Target, the putative flagellum biosynthesis repressor FlbT from Alphaproteobacteria: MPLKLTLRRNEKILIGNAVLQNGDAKSEFVVLNHVPVLREKDMMTEEQADTVAKKIYYTILNMYVSPEQERSFHNFYFLLLKQMLVMPLGDEGLDLMMETSEHIIAGDHYKALKSCKKLIDYEAEVLSHGE

Starting antibody Fv: VH: EVQLQQSGAELVKPGASVKLSCTASGFSYDRHFIHWVKQRPEKGLEWIGRILMQVGLTKYDPKFQDKATITADTSSNTAYLQLSSLTSEDTAVYYCAGLTKSYNFYWGQGTTLTVSS VL: DIQMTQSPASLSASVGETVTITCRASGNIGDKLAWYQQKQGKSPQLLVYNADKLGDGVPSRFSGSGSGTQYSLKINSLQPEDFGSYYCQHYFRLILTFGGGTKLEIK

The site is a largely helical face of FlbT. Its Phe78, Leu81, Leu85 and Met98 form a nonpolar patch under CDR-H2, while Glu102, His103, Ala106 and Asp108 meet CDR-H3. Binder residues are marked VH or VL and numbered sequentially along each chain; unmarked residues belong to FlbT. Every structure and outcome here is computed, with nothing measured at the bench.

## VH Ser102Pro and VL Arg93Asp

The double mutant VH Ser102Pro with VL Arg93Asp ranks far worse than the starting design. Originally, VH Ser102 in CDR-H3 makes a backbone-to-backbone hydrogen bond with Ala106, and VL Arg93 only grazes Asp95. The mutant cannot be placed reliably. Proline may disturb the loop's backbone, or the new aspartate may repel Asp95, but the two effects cannot be separated.

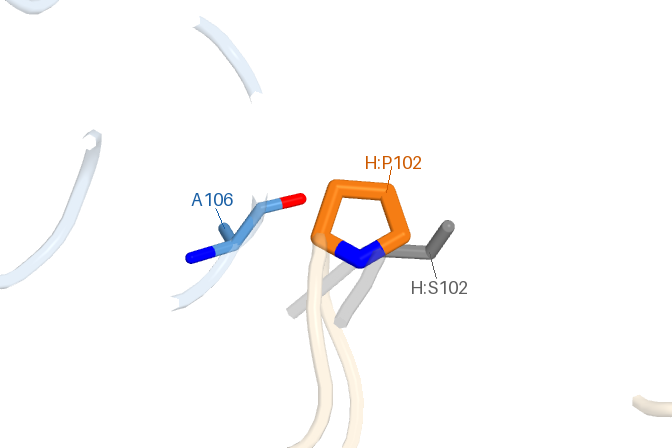
VH Ser102Pro laid onto the earlier pose near Ala106, with the old side chain gray, the new one orange and the target blue. The close-ups each come from a single predicted structure, whose polar contacts are dashed; some don't hold up in repeat predictions, and the text doesn't count them.

## VH Ser102Asp

VH Ser102Asp comes out ahead in the prediction and becomes the current lead. The backbone bond to Ala106 survives, and neighbouring VH Tyr103 gains a hydrogen bond to Asp108. The aspartate adds no contact itself, so it may help by adjusting how the loop sits.

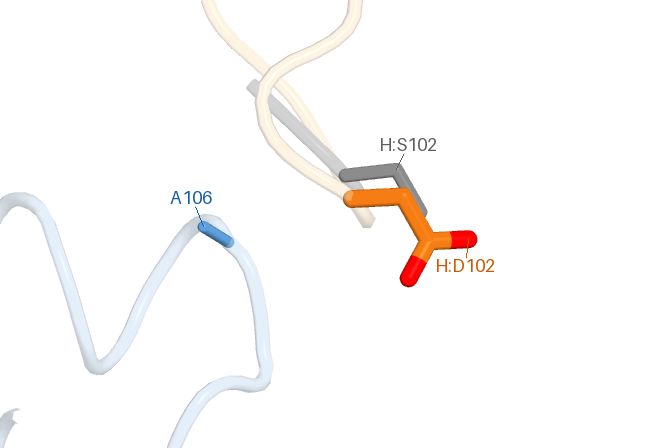
VH Ser102Asp beside target Ala106.

## VH Tyr103Thr

With VH Tyr103Thr, the design falls far behind the current lead. The tyrosine lies against Glu102, His103, Ala106 and Asp108, hydrogen-bonding to His103 and Asp108. The mutant yields no trustworthy pose, probably because threonine is too short to span this surface.

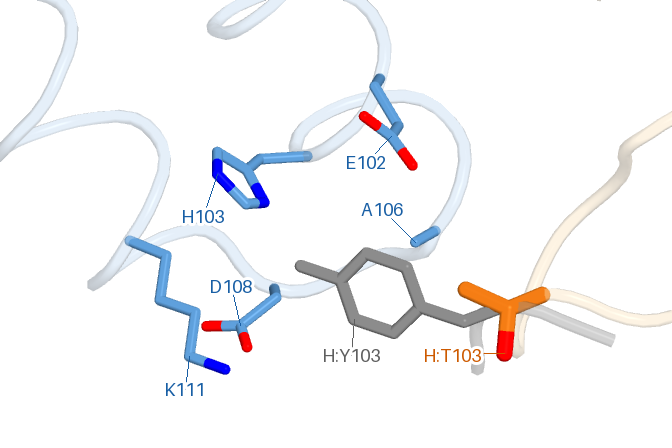
VH Tyr103Thr with target Glu102, His103, Ala106 and Asp108.

## VH Arg50Lys

VH Arg50Lys ranks far better and is carried forward. Where this CDR-H2 arginine merely brushes Met98, lysine rests against it and forms a salt bridge with Glu102. The charge is unchanged, so the slimmer tip plausibly fits better beside the carboxylate. Nearby, VH Val55 picks up Phe78, VH Leu57 reaches Met97 and VL Leu94 meets Asp95. The gain comes despite VH Leu52 leaving Met98 and the loss of hydrogen bonds to Asn75 and Ala106.

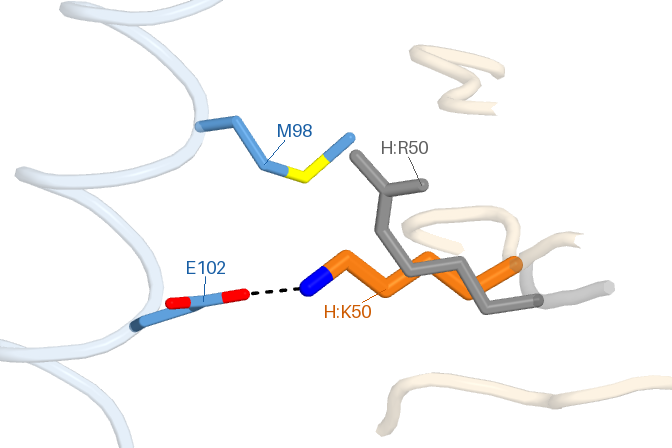
VH Arg50Lys with target Met98 and Glu102.

## VH Arg31Ala and VL Tyr91Glu

Together, VH Arg31Ala and VL Tyr91Glu rank better, and both join the current lead. VH Arg31 touches His74 but sits near the similarly charged Arg71; alanine removes that charge and contacts Phe78. VL Tyr91 has no consistent partner, and the glutamate lands close to Glu102, a seemingly unfavorable pairing. Packing also appears between VH Tyr29 and His74, VH Leu52 and Ser101, and VH Leu99 and Glu102. Relief of repulsion near Arg71 could contribute, but neither replacement is tested alone.

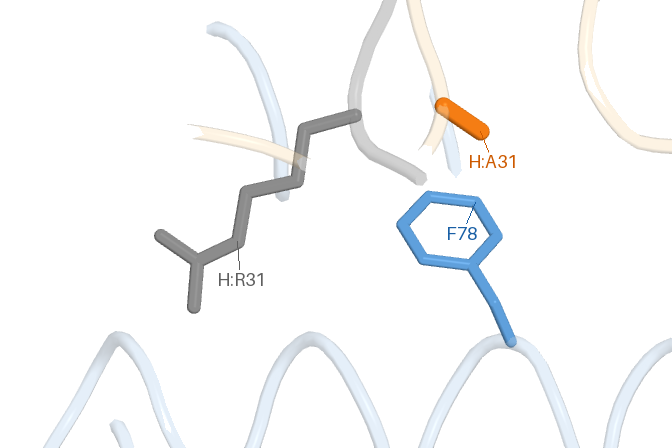
VH Arg31Ala near target Phe78, with the old binder laid onto the new pose.

## VH Ser28Glu

VH Ser28Glu ranks about level with the current lead and is not kept. Marginal contact with Arg71 becomes a hydrogen bond involving the backbone, and VH Tyr29 also meets Arg71. However, VH Val55 loses Leu81, so the changes may cancel.

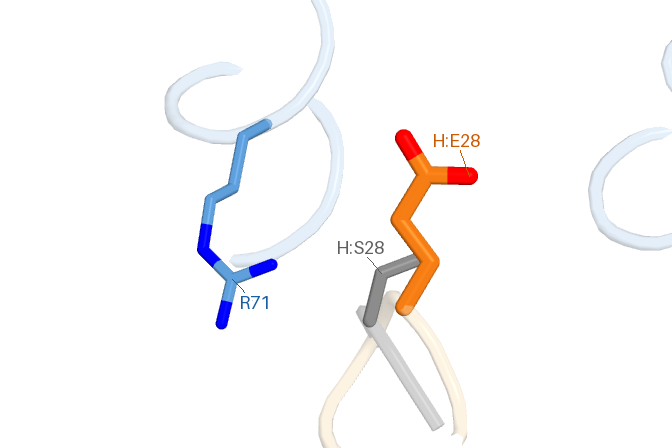
VH Ser28Glu beside target Arg71.

## VH Phe33Arg and VH Tyr103Ala

The mutant combining VH Phe33Arg and VH Tyr103Ala comes out behind in the prediction. The phenylalanine covers Met98, Ser101, Glu102 and Ile105; arginine keeps the last two and adds a salt bridge to Glu102. Alanine retains none of the tyrosine's contacts. Although CDR-H2 gains some packing, VH Leu99 leaves Glu102 and Ile105, and VH Asp102 loses the Ala106 backbone bond that the current lead has recovered. A loosened CDR-H3 may outweigh the new salt bridge, though either replacement could be responsible.

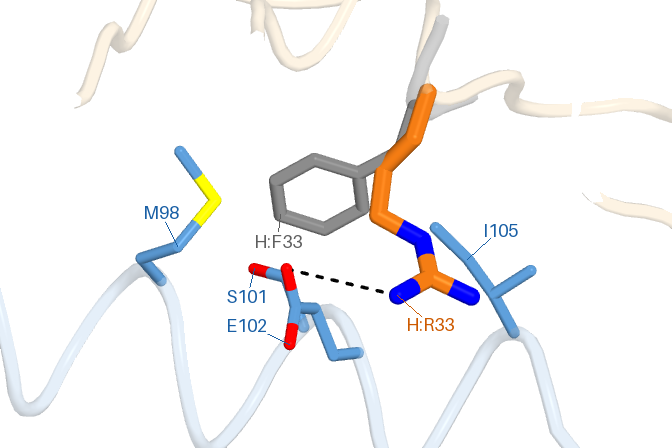
VH Phe33Arg with target Met98, Ser101, Glu102 and Ile105.

## VH Thr58Val

Little changes in the ranking with VH Thr58Val, so threonine stays. Both similarly shaped side chains only skim Met98, suggesting that the hydroxyl matters little here.

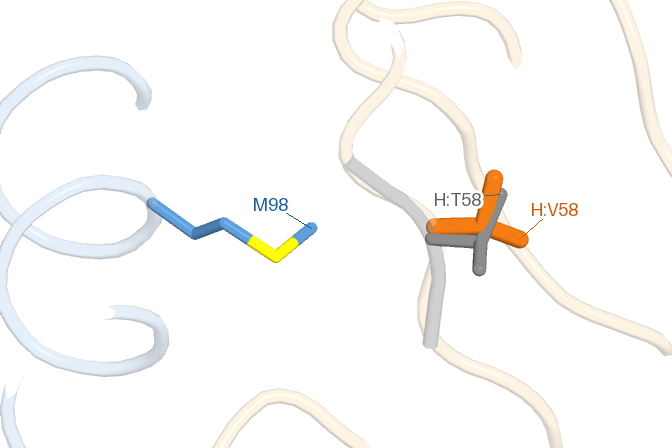
VH Thr58Val near target Met98.

## VH Ala31Glu and VL Lys32Arg

VH Ala31Glu with VL Lys32Arg roughly ties the current lead, and neither is adopted. Glutamate keeps alanine's contact with Phe78. In CDR-L1, the lysine just reaches His103, whereas arginine puts its positive charge near Lys111. VH Tyr29 gains Arg71, while VH Leu52 loses Ser101 and VH Val55 loses Leu81. The replacements may be individually neutral or may offset each other.

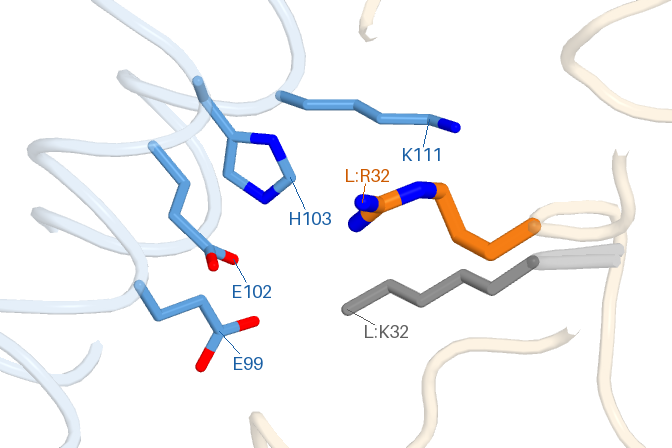
VL Lys32Arg with target Glu99, Glu102, His103 and Lys111.

## VH His32Leu

VH His32Leu comes out neither ahead nor behind and is set aside. Histidine only brushes Ile105 and leucine makes no lasting contact, consistent with a position that contributes little.

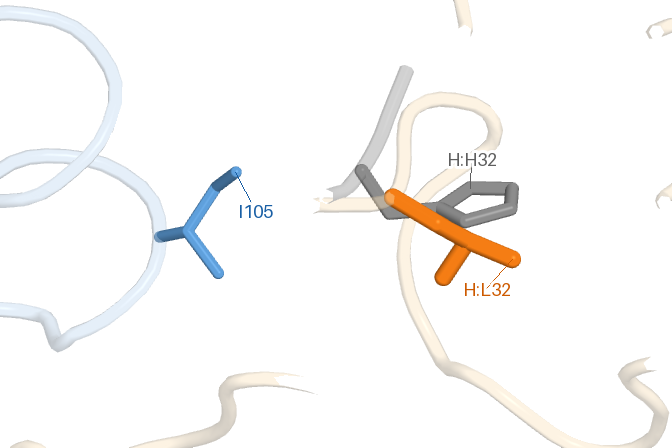
VH His32Leu near target Ile105.

## VL Leu94Ala

The ranking holds about steady with VL Leu94Ala, leaving the current lead in place. This CDR-L3 leucine spans Asp95, Met98 and Glu99, while alanine reaches only Met98. A new salt bridge from VL Lys32 to Glu99 may make up for the lost packing.

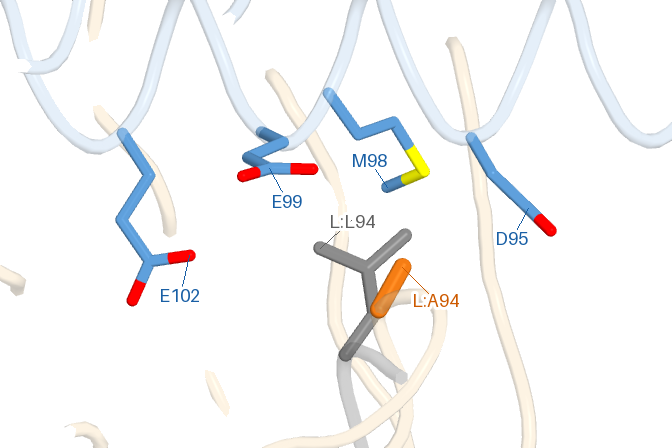
VL Leu94Ala with target Asp95, Met98, Glu99 and Glu102.

## VH Phe33Ile

VH Phe33Ile ranks about the same and is not retained. Isoleucine keeps Ser101, Glu102 and Ile105 but gives up Met98, which VH Leu52 now contacts. A sizeable aliphatic side chain apparently serves as well as the ring.

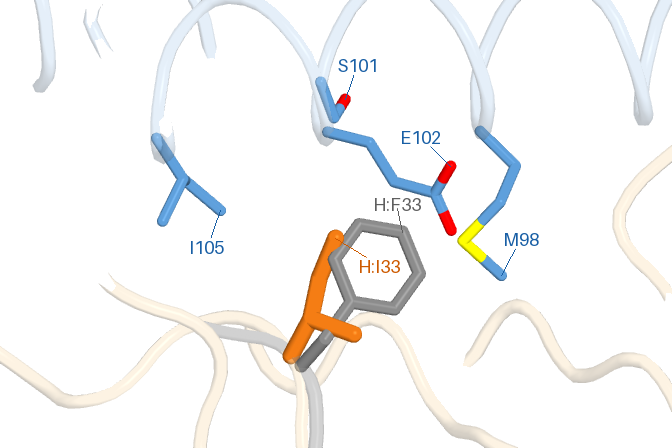
VH Phe33Ile with target Met98, Ser101, Glu102 and Ile105.

## VH Lys59Arg

The prediction puts VH Lys59Arg on a par with the current lead, so lysine remains. Both residues form a salt bridge with Asp95, and arginine's added contact with Met98 brings no evident benefit.

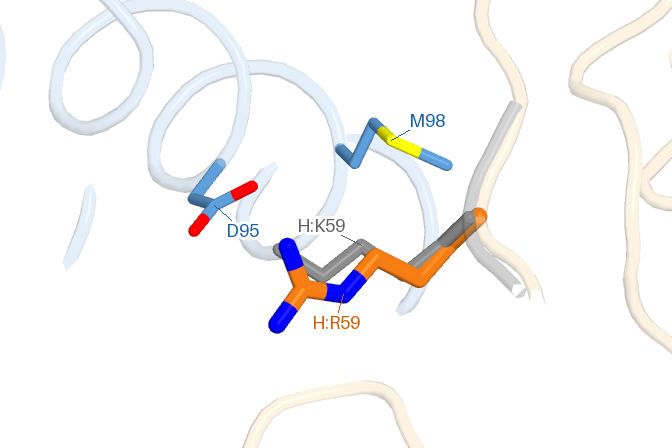
VH Lys59Arg with target Asp95 and Met98.

## VH Tyr29Pro

VH Tyr29Pro leaves the ranking essentially unchanged and is not taken up. Tyrosine leans on His74 and Ile105, whereas proline has no stable contact with FlbT. The contacts do not explain why this loss is tolerated.

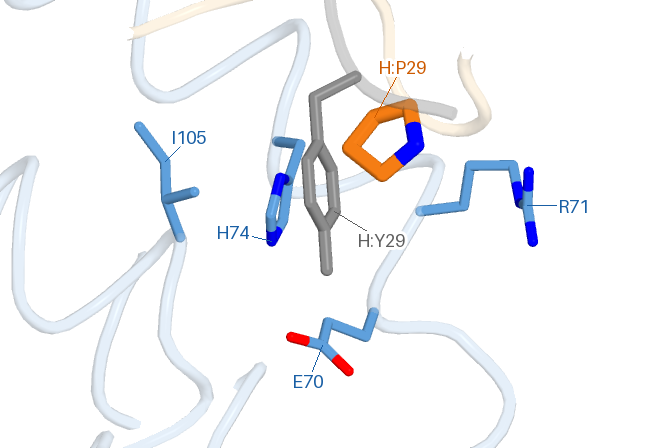
VH Tyr29Pro with target Glu70, Arg71, His74 and Ile105.

## The design and its interface

The best design overall carries VH Arg31Ala, VH Arg50Lys, VH Ser102Asp and VL Tyr91Glu. It ranks far better than the start, and its interface is predicted with confidence.

Final sequences: VH: EVQLQQSGAELVKPGASVKLSCTASGFSYDAHFIHWVKQRPEKGLEWIGKILMQVGLTKYDPKFQDKATITADTSSNTAYLQLSSLTSEDTAVYYCAGLTKDYNFYWGQGTTLTVSS VL: DIQMTQSPASLSASVGETVTITCRASGNIGDKLAWYQQKQGKSPQLLVYNADKLGDGVPSRFSGSGSGTQYSLKINSLQPEDFGSYYCQHEFRLILTFGGGTKLEIK

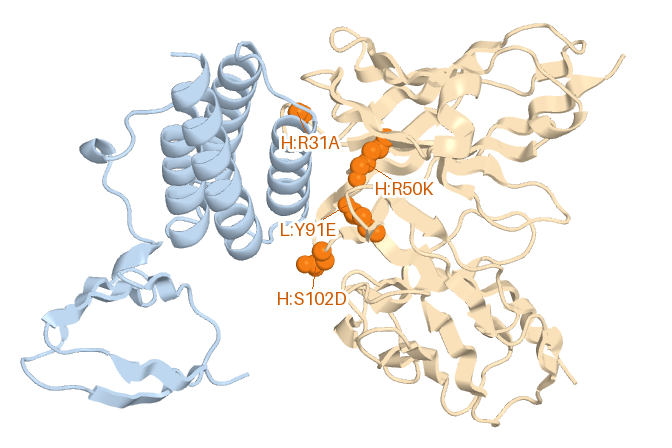
The whole final complex, with FlbT pale blue, the binder pale orange and side chains that differ from the start as orange spheres.

Against FlbT, the predictions favor lysine over arginine at VH 50, where it meets Met98 and pairs with Glu102. In CDR-H3 they favor tyrosine at VH 103, bonded to His103 and Asp108, and aspartate at VH 102, with its backbone against Ala106. VH 33 suits a bulky nonpolar residue, either phenylalanine or isoleucine, and VH 59 accepts lysine or arginine opposite Asp95. VH Leu52, VH Val55 and VH Leu57 cover the nonpolar patch, though alternatives there are untested. Alanine at VH 31 and glutamate at VL 91 are favored as a pair.

The predictions argue most clearly against shrinking VH Tyr103. They also disfavor proline at VH 102 combined with aspartate at VL 93 and, more tentatively, a positive charge facing Arg71.